Designing a minibinder against a Hyphomicrobium DUF192 protein

The target is a DUF192 domain-containing protein from an unclassified Hyphomicrobium, or possibly one domain of it: MEIVSAAGVVAFDVEIADTPARQAMGLMYRTELPERTGMLFPYSAPREITMWMRNTYIPLDMVFIRADGTVHRIAEMTEPHSEEIVASQGPVTAVLEIAGGAARRLGLKPGDKVQHPHFGTAAAR

The starting design is a 68-residue minibinder: DYYFAKEEQLFEDIIKELYYELGVKDKEQLKEIMLNFVFQNYISEPKSIYKYLVKMAENLVDEFIKNL

Computed backbone of the complex, before any changes:
Amino acid sequence: MEIVSAAGVVAFDVEIADTPARQAMGLMYRTELPERTGMLFPYSAPREITMWMRNTYIPLDMVFIRADGTVHRIAEMTEPHSEEIVASQGPVTAVLEIAGGAARRLGLKPGDKVQHPHFGTAAAR
Amino acid sequence: DYYFAKEEQLFEDIIKELYYELGVKDKEQLKEIMLNFVFQNYISEPKSIYKYLVKMAENLVDEFIKNL
């Protein structure tokens, strides 16, 4: 999975949360997440998505992605263990969770383009 | 009862996958993950429905573990 930004192209090695159980567990209980890795949460139709950090031990950046692969919003440095609701603030079809602070360090911004089959922006393997 | 039969079956299927495929063996962790599922999918329901589904999820985890 690649993200095309003004800073260049960044590649991520992502786990896909493609079942309800995998989405429900997410990154709970993980003690580390390497900077160029993440978890992609795909959804079948655009909608408002809410997330929280309950039982999540490490800080995360939450990248909310529209159906066409455009980065809609980035919630940076979400607080471990927090039950505060983090919302997409508009319809999206995926959330990418990466290490807290990675979006800023890698120069990721709203408007960046995600290359992945889920968005129709890359070929299925 | 019959009102939430589809949700009950879905919750049971999720608990089974967590336990057998994803290796979540701890009862309290199963409950916490099921709480997250209910939050992600039913937070917009009326509070009484949401709370009922939370309780149903907890009871289904208890029942699943009891019947192992």
């Amino acid at each position: 999975m690649e993200i095309v930004s003004a800073a260049g192209v960044v590649a991520f090695d992502v786990e896909i949360a493609d079942t309800p159980a995998r989405q429900a567990m997410g990154l709970m209980y993980r003690t580390e997440l390497p900077e160029r890795t993440g978890m992609l949460f795909p959804y079948s139709a655009p909608r408002e998505i809410t997330m929280w950090m309950r039982n999540t031990y490490i800080p995360l950046d939450m990248v909310f992605i529209r159906a066409d692969g455009t980065v809609h919003r980035i919630a940076e440095m979400t607080e471990p263990h927090s039950e505060e609701i983090v919302a997409s603030q508009g319809p999206v079809t995926a959330v990418l969770e990466i290490a807290g602070g990675a979006a800023r360090r890698l120069g990721l911004k709203p408007g960046d383009k995600v290359q992945h089959p889920h968005f129709g922006t890359a070929a299925a393997r | 009862d019959y009102y939430f039969a589809k949700e009950e079956q879905l919750f049971e299927d999720i608990i089974k996958e967590l336990y057998y495929e994803l290796g979540v063996k701890d009862k309290e962790q199963l409950k916490e993950i099921m709480l997250n599922f209910v939050f992600q999918n039913y937070i917009s329901e009326p509070k009484s429905i949401y709370k009922y589904l939370v309780k149903m999820a907890e009871n289904l985890v208890d029942e699943f573990i009891k019947n192992l």

The site includes a target helix from Pro20 to Met25, nearby loop residues Thr19, Met28 and Tyr29, and a loop surface formed by Thr50, Met51, Trp52, Arg54, Asn55 and Ile85. The binder's first helix lies against the target helix, and its second reaches across to the loops.

All structures and effects on binding here are computed predictions, not measurements. Each trial makes replacements in the working design, the best binder so far, and is judged against it.

1. Q: Is glutamate 17 to methionine, with leucine 22 to glutamine, better, worse or a tie? A: Far worse, by prediction. Glu17 hydrogen-bonds to target Thr19, whereas Met17 keeps only the contact with target Ala21. Leu22 rests against target Ala21, Arg22 and Met25, while Gln22 merely grazes the latter two. Either loss could contribute, and the starting design stays.

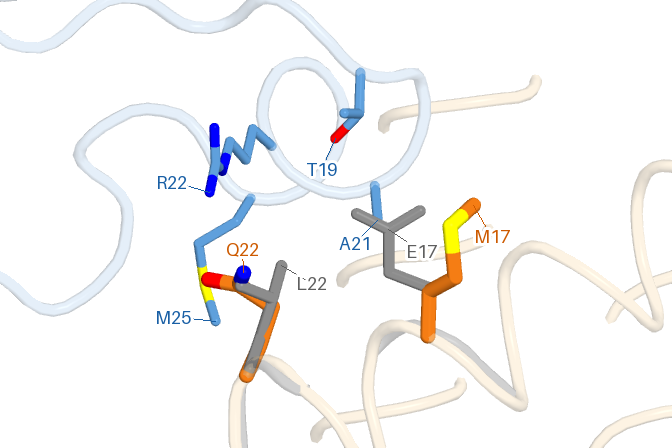
Glutamate 17 to methionine and leucine 22 to glutamine, with old side chains gray, new ones orange, and target Thr19, Ala21, Arg22 and Met25 blue. These views use one predicted model apiece and draw its polar contacts as dashes; some don't hold up in repeat predictions, and the text doesn't count them.

2. Q: How does glutamate 45 to glutamine fare against the working design? A: It is predicted to fare about equally. Neither side chain at this binder loop position makes steady contact with the target, which probably explains why removing the charge matters so little. Glu45 stays.

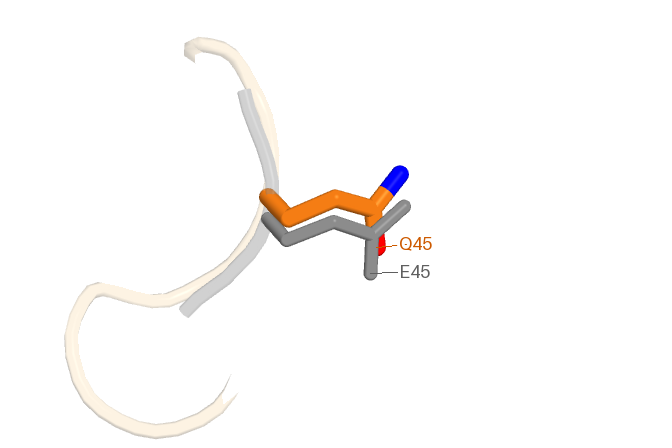
Glutamate 45 to glutamine, with no target residue close enough to draw.

3. Q: Is leucine 22 to tyrosine worth making? A: Probably not; binding is predicted to fall. Tyr22 still meets target Arg22 and Met25 but loses Ala21. Packing also lapses between binder Glu17 and target Thr19, and between binder Gln29 and target Tyr29. The larger ring may fit the target helix poorly and shift its neighbors, so Leu22 remains.

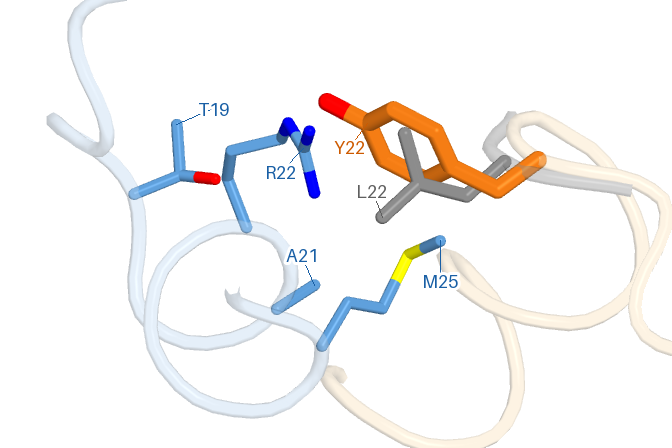
Leucine 22 to tyrosine, beside target Thr19, Ala21, Arg22 and Met25.

4. Q: Better, worse or a tie for glutamine 29 to methionine? A: Better, in the prediction. Both side chains extend from the second helix to lie against target Tyr29. The partner is unchanged, but methionine's flexible, nonpolar chain plausibly suits an aromatic ring better than a polar amide does. Met29 joins the working design.

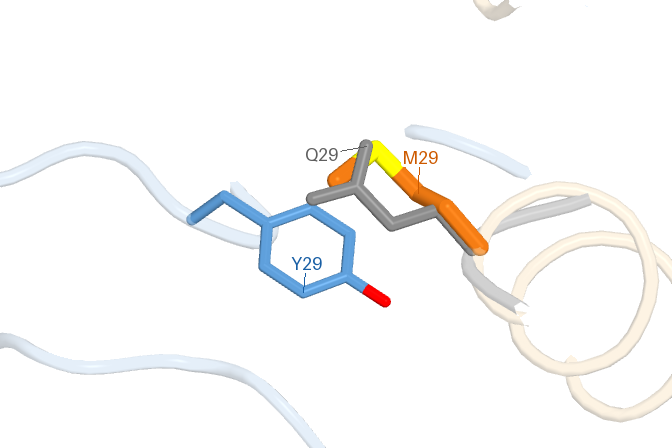
Glutamine 29 to methionine, beside target Tyr29.

5. Q: How does glutamate 17 to arginine compare? A: It is predicted to fare worse. The hydrogen bond and packing with target Thr19 disappear, and Arg17 only brushes target Ala21. Glutamate's carboxylate can accept a hydrogen bond from threonine, a role that neither arginine nor the earlier methionine seems to fill. Glu17 is retained.

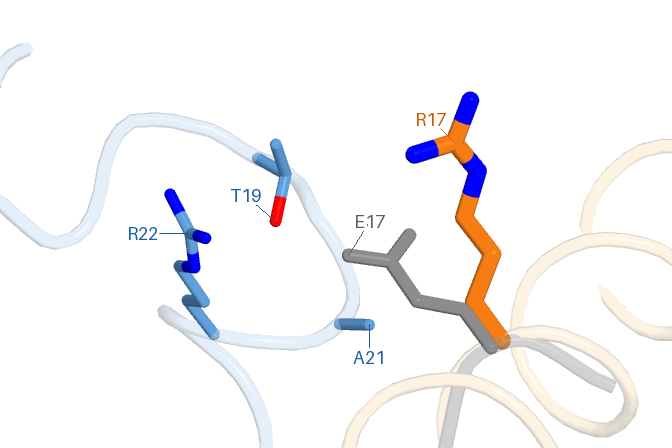
Glutamate 17 to arginine, near target Thr19, Ala21 and Arg22.

6. Q: Would leucine 22 to asparagine, with phenylalanine 39 to leucine, pay off? A: Probably not; a large fall in binding is predicted. Asn22 keeps target Met25 but loses Ala21 and Arg22. In the second helix, Leu39 retains phenylalanine's partners, target Thr50, Met51, Trp52 and Ile85, and adds a backbone hydrogen bond to Thr50. Binder Gln40 and Asn41 gain hydrogen bonds to target Arg47. These gains apparently cannot offset the reduced nonpolar bulk, and both replacements are dropped.

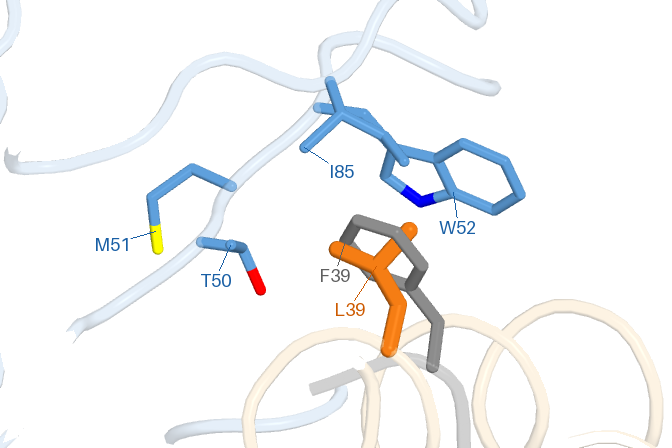
Phenylalanine 39 to leucine, among target Thr50, Met51, Trp52 and Ile85.

7. Q: Does glutamate 32 to serine come out better, worse or tied? A: Worse, as modelled. Glu32, in the second helix, forms a salt bridge with target Arg54 and a hydrogen bond to target Asn55. Short, neutral serine keeps only the hydrogen bond, and binder Phe39 loses target Thr50 and Met51. The charge pair probably helps seat the helix against this loop, so Glu32 stays.

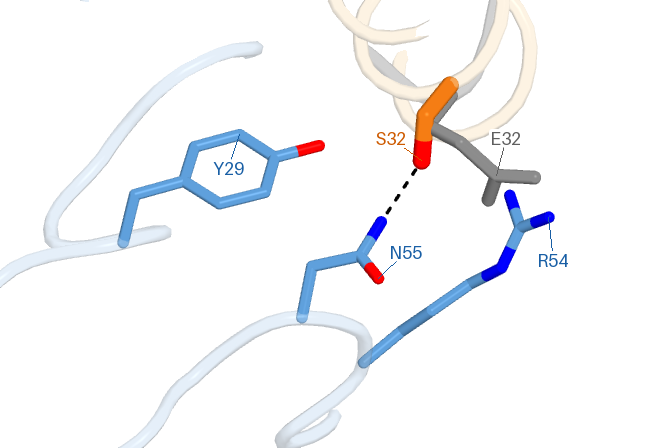
Glutamate 32 to serine, near target Tyr29, Arg54 and Asn55.

8. Q: How does the binder fare with leucine 22 to isoleucine and phenylalanine 37 to proline? A: The prediction is worse. Ile22 loses target Met25, and Pro37 keeps target Ala24 but loses Pro20, although binder Val24 and Leu10 pick up the abandoned partners. Proline may strain the second helix, and isoleucine's branching may fit less well. Their effects cannot be separated, and neither is kept.

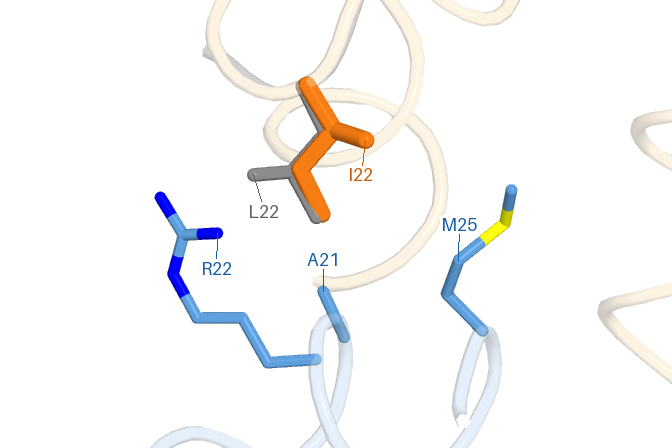
Leucine 22 to isoleucine, beside target Ala21, Arg22 and Met25.

9. Q: Are phenylalanine 39 to proline and glutamine 40 to asparagine worthwhile? A: Probably not; predicted binding drops sharply. Pro39 holds target Trp52 but gives up Thr50, Met51 and Ile85. The shorter Asn40 loses glutamine's hydrogen bond to the backbone of target Gln23 and only skims target Thr50. Lost reach and a disturbed helix are both plausible causes, and the working design stands.

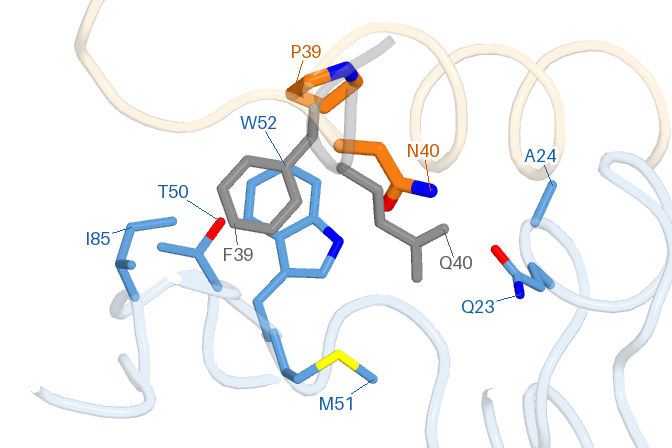
Phenylalanine 39 to proline and glutamine 40 to asparagine, with target Gln23, Thr50, Met51, Trp52 and Ile85.

10. Q: Better, worse or a tie for tyrosine 2 to proline with lysine 16 to arginine? A: Better, by prediction. Position 2 lies in the binder's opening loop and position 16 in its first helix. Neither steadily touches the target before or after, so the contacts do not explain the gain. Both replacements are carried forward, with neither credited alone.

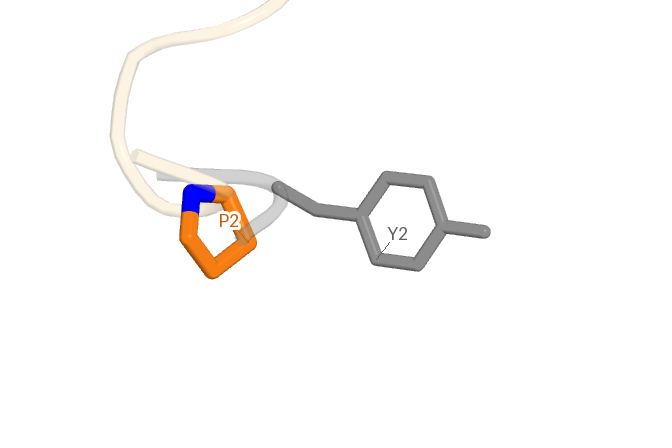
Tyrosine 2 to proline, with no target residue near enough to show.

11. Q: How does phenylalanine 37 to histidine fare? A: It is predicted to fare better. Phe37 sits against target Pro20 and Ala24, whereas the smaller, more polar His37 only grazes them. Meanwhile binder Leu10 gains contact with target Pro20, so the smaller ring may let the first helix settle against the target. His37 enters the working design.

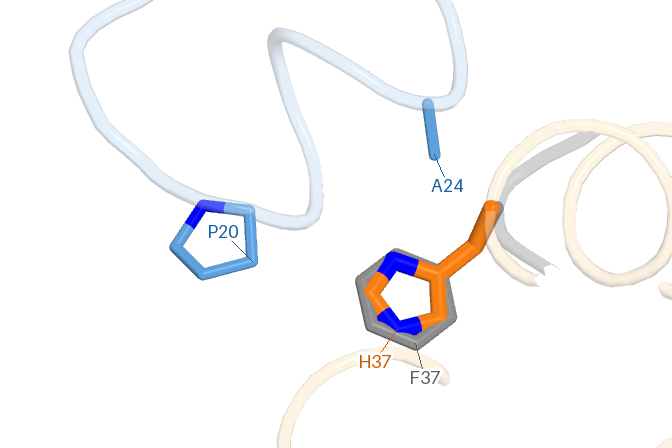
Phenylalanine 37 to histidine, beside target Pro20 and Ala24.

12. Q: Is histidine 37 to phenylalanine, with methionine 56 to leucine, worth it? A: Probably not; weaker binding is expected. Phe37 again presses against target Pro20 and Ala24, and binder Leu10 loses its hold on Pro20. Position 56, in the third helix, has no steady target contact either way. The result mirrors the previous trial, pointing to position 37 as the likely cause. His37 and Met56 stay.

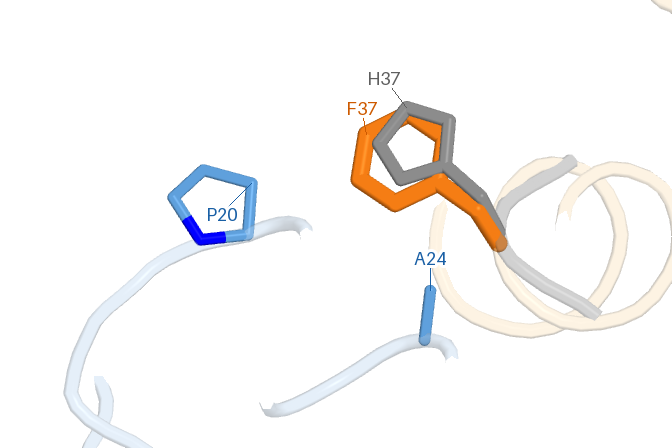
Histidine 37 to phenylalanine, beside target Pro20 and Ala24.

13. Q: Is asparagine 36 to phenylalanine, with phenylalanine 39 to leucine, better, worse or a tie? A: Far worse, as computed. Asn36 hydrogen-bonds to target Trp52 and the backbone of target Ala24, linking loop and helix. Phe36 touches both but cannot form those bonds. Leu39 loses target Thr50 and Met51, and binder Gln40 trades target Gln23 for Tyr43 and Arg47. Either replacement could be responsible, and neither is adopted.

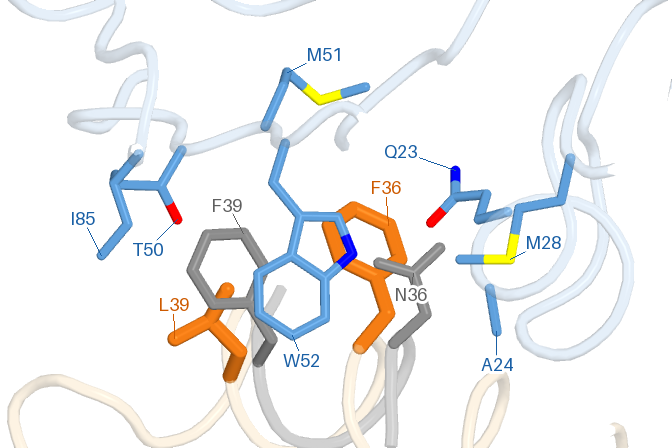
Asparagine 36 to phenylalanine and phenylalanine 39 to leucine, with target Ala24, Met28, Thr50, Met51, Trp52 and Ile85.

14. Q: How does leucine 18 to arginine compare with the working design? A: It is predicted to fare far worse. Leu18, in the first helix, nestles against target Ala21 and Met25. The arginine variant cannot be placed reliably, so its contacts are unknown. A long, charged side chain probably suits this nonpolar patch badly, and Leu18 remains.

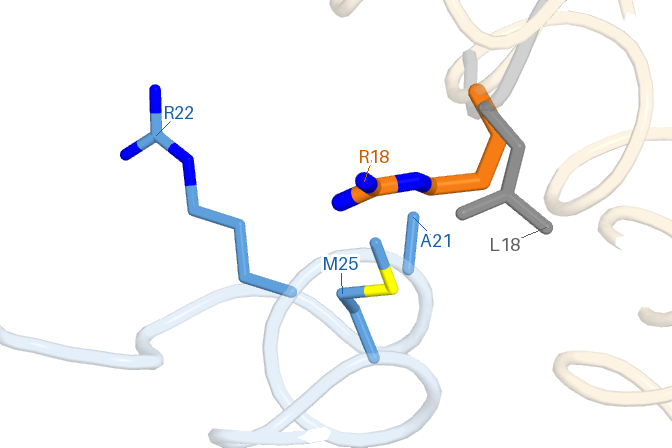
Leucine 18 to arginine, near target Ala21, Arg22 and Met25.

15. Q: Would leucine 10 to methionine, with glutamate 32 to lysine, help? A: Probably not; binding is predicted to weaken. Met10 loses target Pro20. Lys32 touches target Asn55 but forfeits the hydrogen bond to it and the salt bridge to target Arg54, while binder Leu35 loses target Trp52 and Arg54. Repulsion between positive charges may contribute, though this trial does not isolate it. Both replacements are discarded.

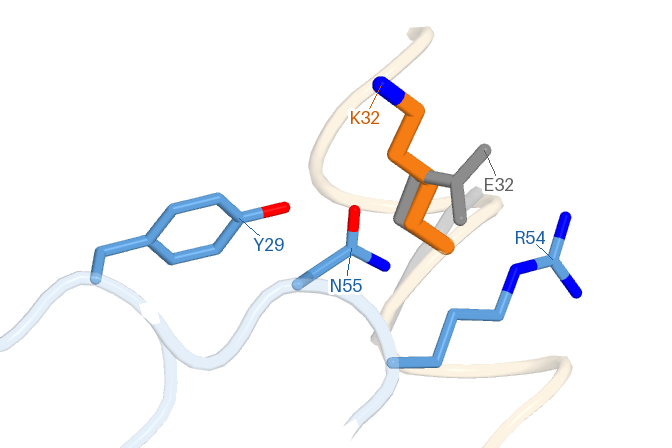
Glutamate 32 to lysine, near target Tyr29, Arg54 and Asn55.

16. Q: Better, worse or a tie for isoleucine 33 to tryptophan with isoleucine 43 to arginine? A: Far worse, by prediction. Ile33, in the second helix, fits among target Ala24, Met25, Met28 and Tyr29. Trp33 loses Ala24, and binder Leu10 parts from target Pro20. In a binder loop, Arg43 leans on target Ile85, which Ile43 only brushes. Tryptophan may be too bulky, though arginine could share the blame. Neither is kept.

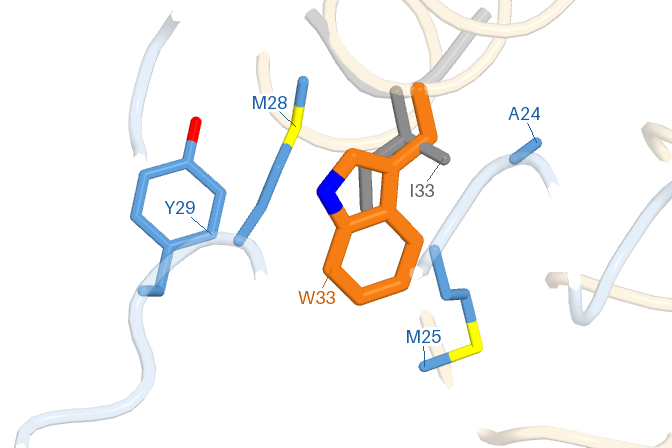
Isoleucine 33 to tryptophan, among target Ala24, Met25, Met28 and Tyr29.

17. Q: How does valine 24 to tyrosine fare? A: About equally, with no clear change in binding expected. From a binder loop, Tyr24 lies against target Met25, which valine scarcely reaches, but binder Leu22 loses that same partner. One contact seems simply to replace another, and Val24 stays.

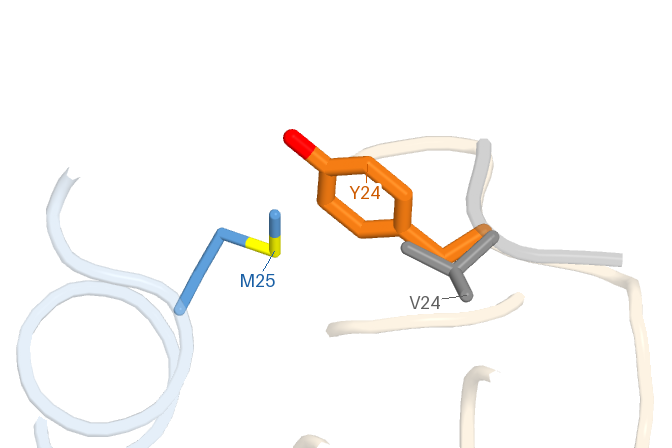
Valine 24 to tyrosine, beside target Met25.

The best design overall carries tyrosine 2 to proline, lysine 16 to arginine, glutamine 29 to methionine and phenylalanine 37 to histidine. It is predicted to be far better than the start, with a confidently modelled interface.

Its sequence is: DPYFAKEEQLFEDIIRELYYELGVKDKEMLKEIMLNHVFQNYISEPKSIYKYLVKMAENLVDEFIKNL

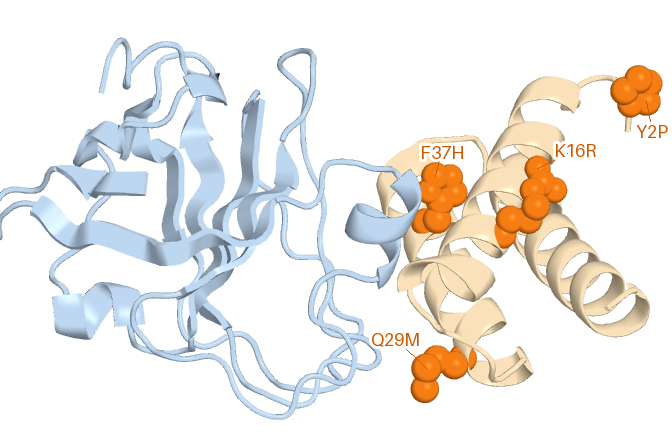
The whole final complex, with the target pale blue, the binder pale orange and side chains that differ from the start as orange spheres.

On the binder's first helix, the predictions favor nonpolar Leu10, Ile14, Leu18 and Leu22 along the target helix, with Glu17 hydrogen-bonding to target Thr19. On the second, they favor methionine at 29 against target Tyr29 and histidine over phenylalanine at 37. They also support keeping an acidic residue at 32 for target Arg54. From combined replacements only, they suggest keeping a moderately sized hydrophobic residue at 33, hydrogen-bonding amides at 36 and 40, and an aromatic ring at 39 against target Thr50, Met51, Trp52 and Ile85. Binder Pro2 and Arg16 are favored as a pair, for reasons the contacts leave open.

The predictions disfavor arginine at binder positions 17 and 18, tyrosine at 22 and loss of the negative charge at 32. Designs with small polar residues at 22, proline in the second helix, or bulky rings at 33 or 36 also fare poorly, though always alongside another replacement.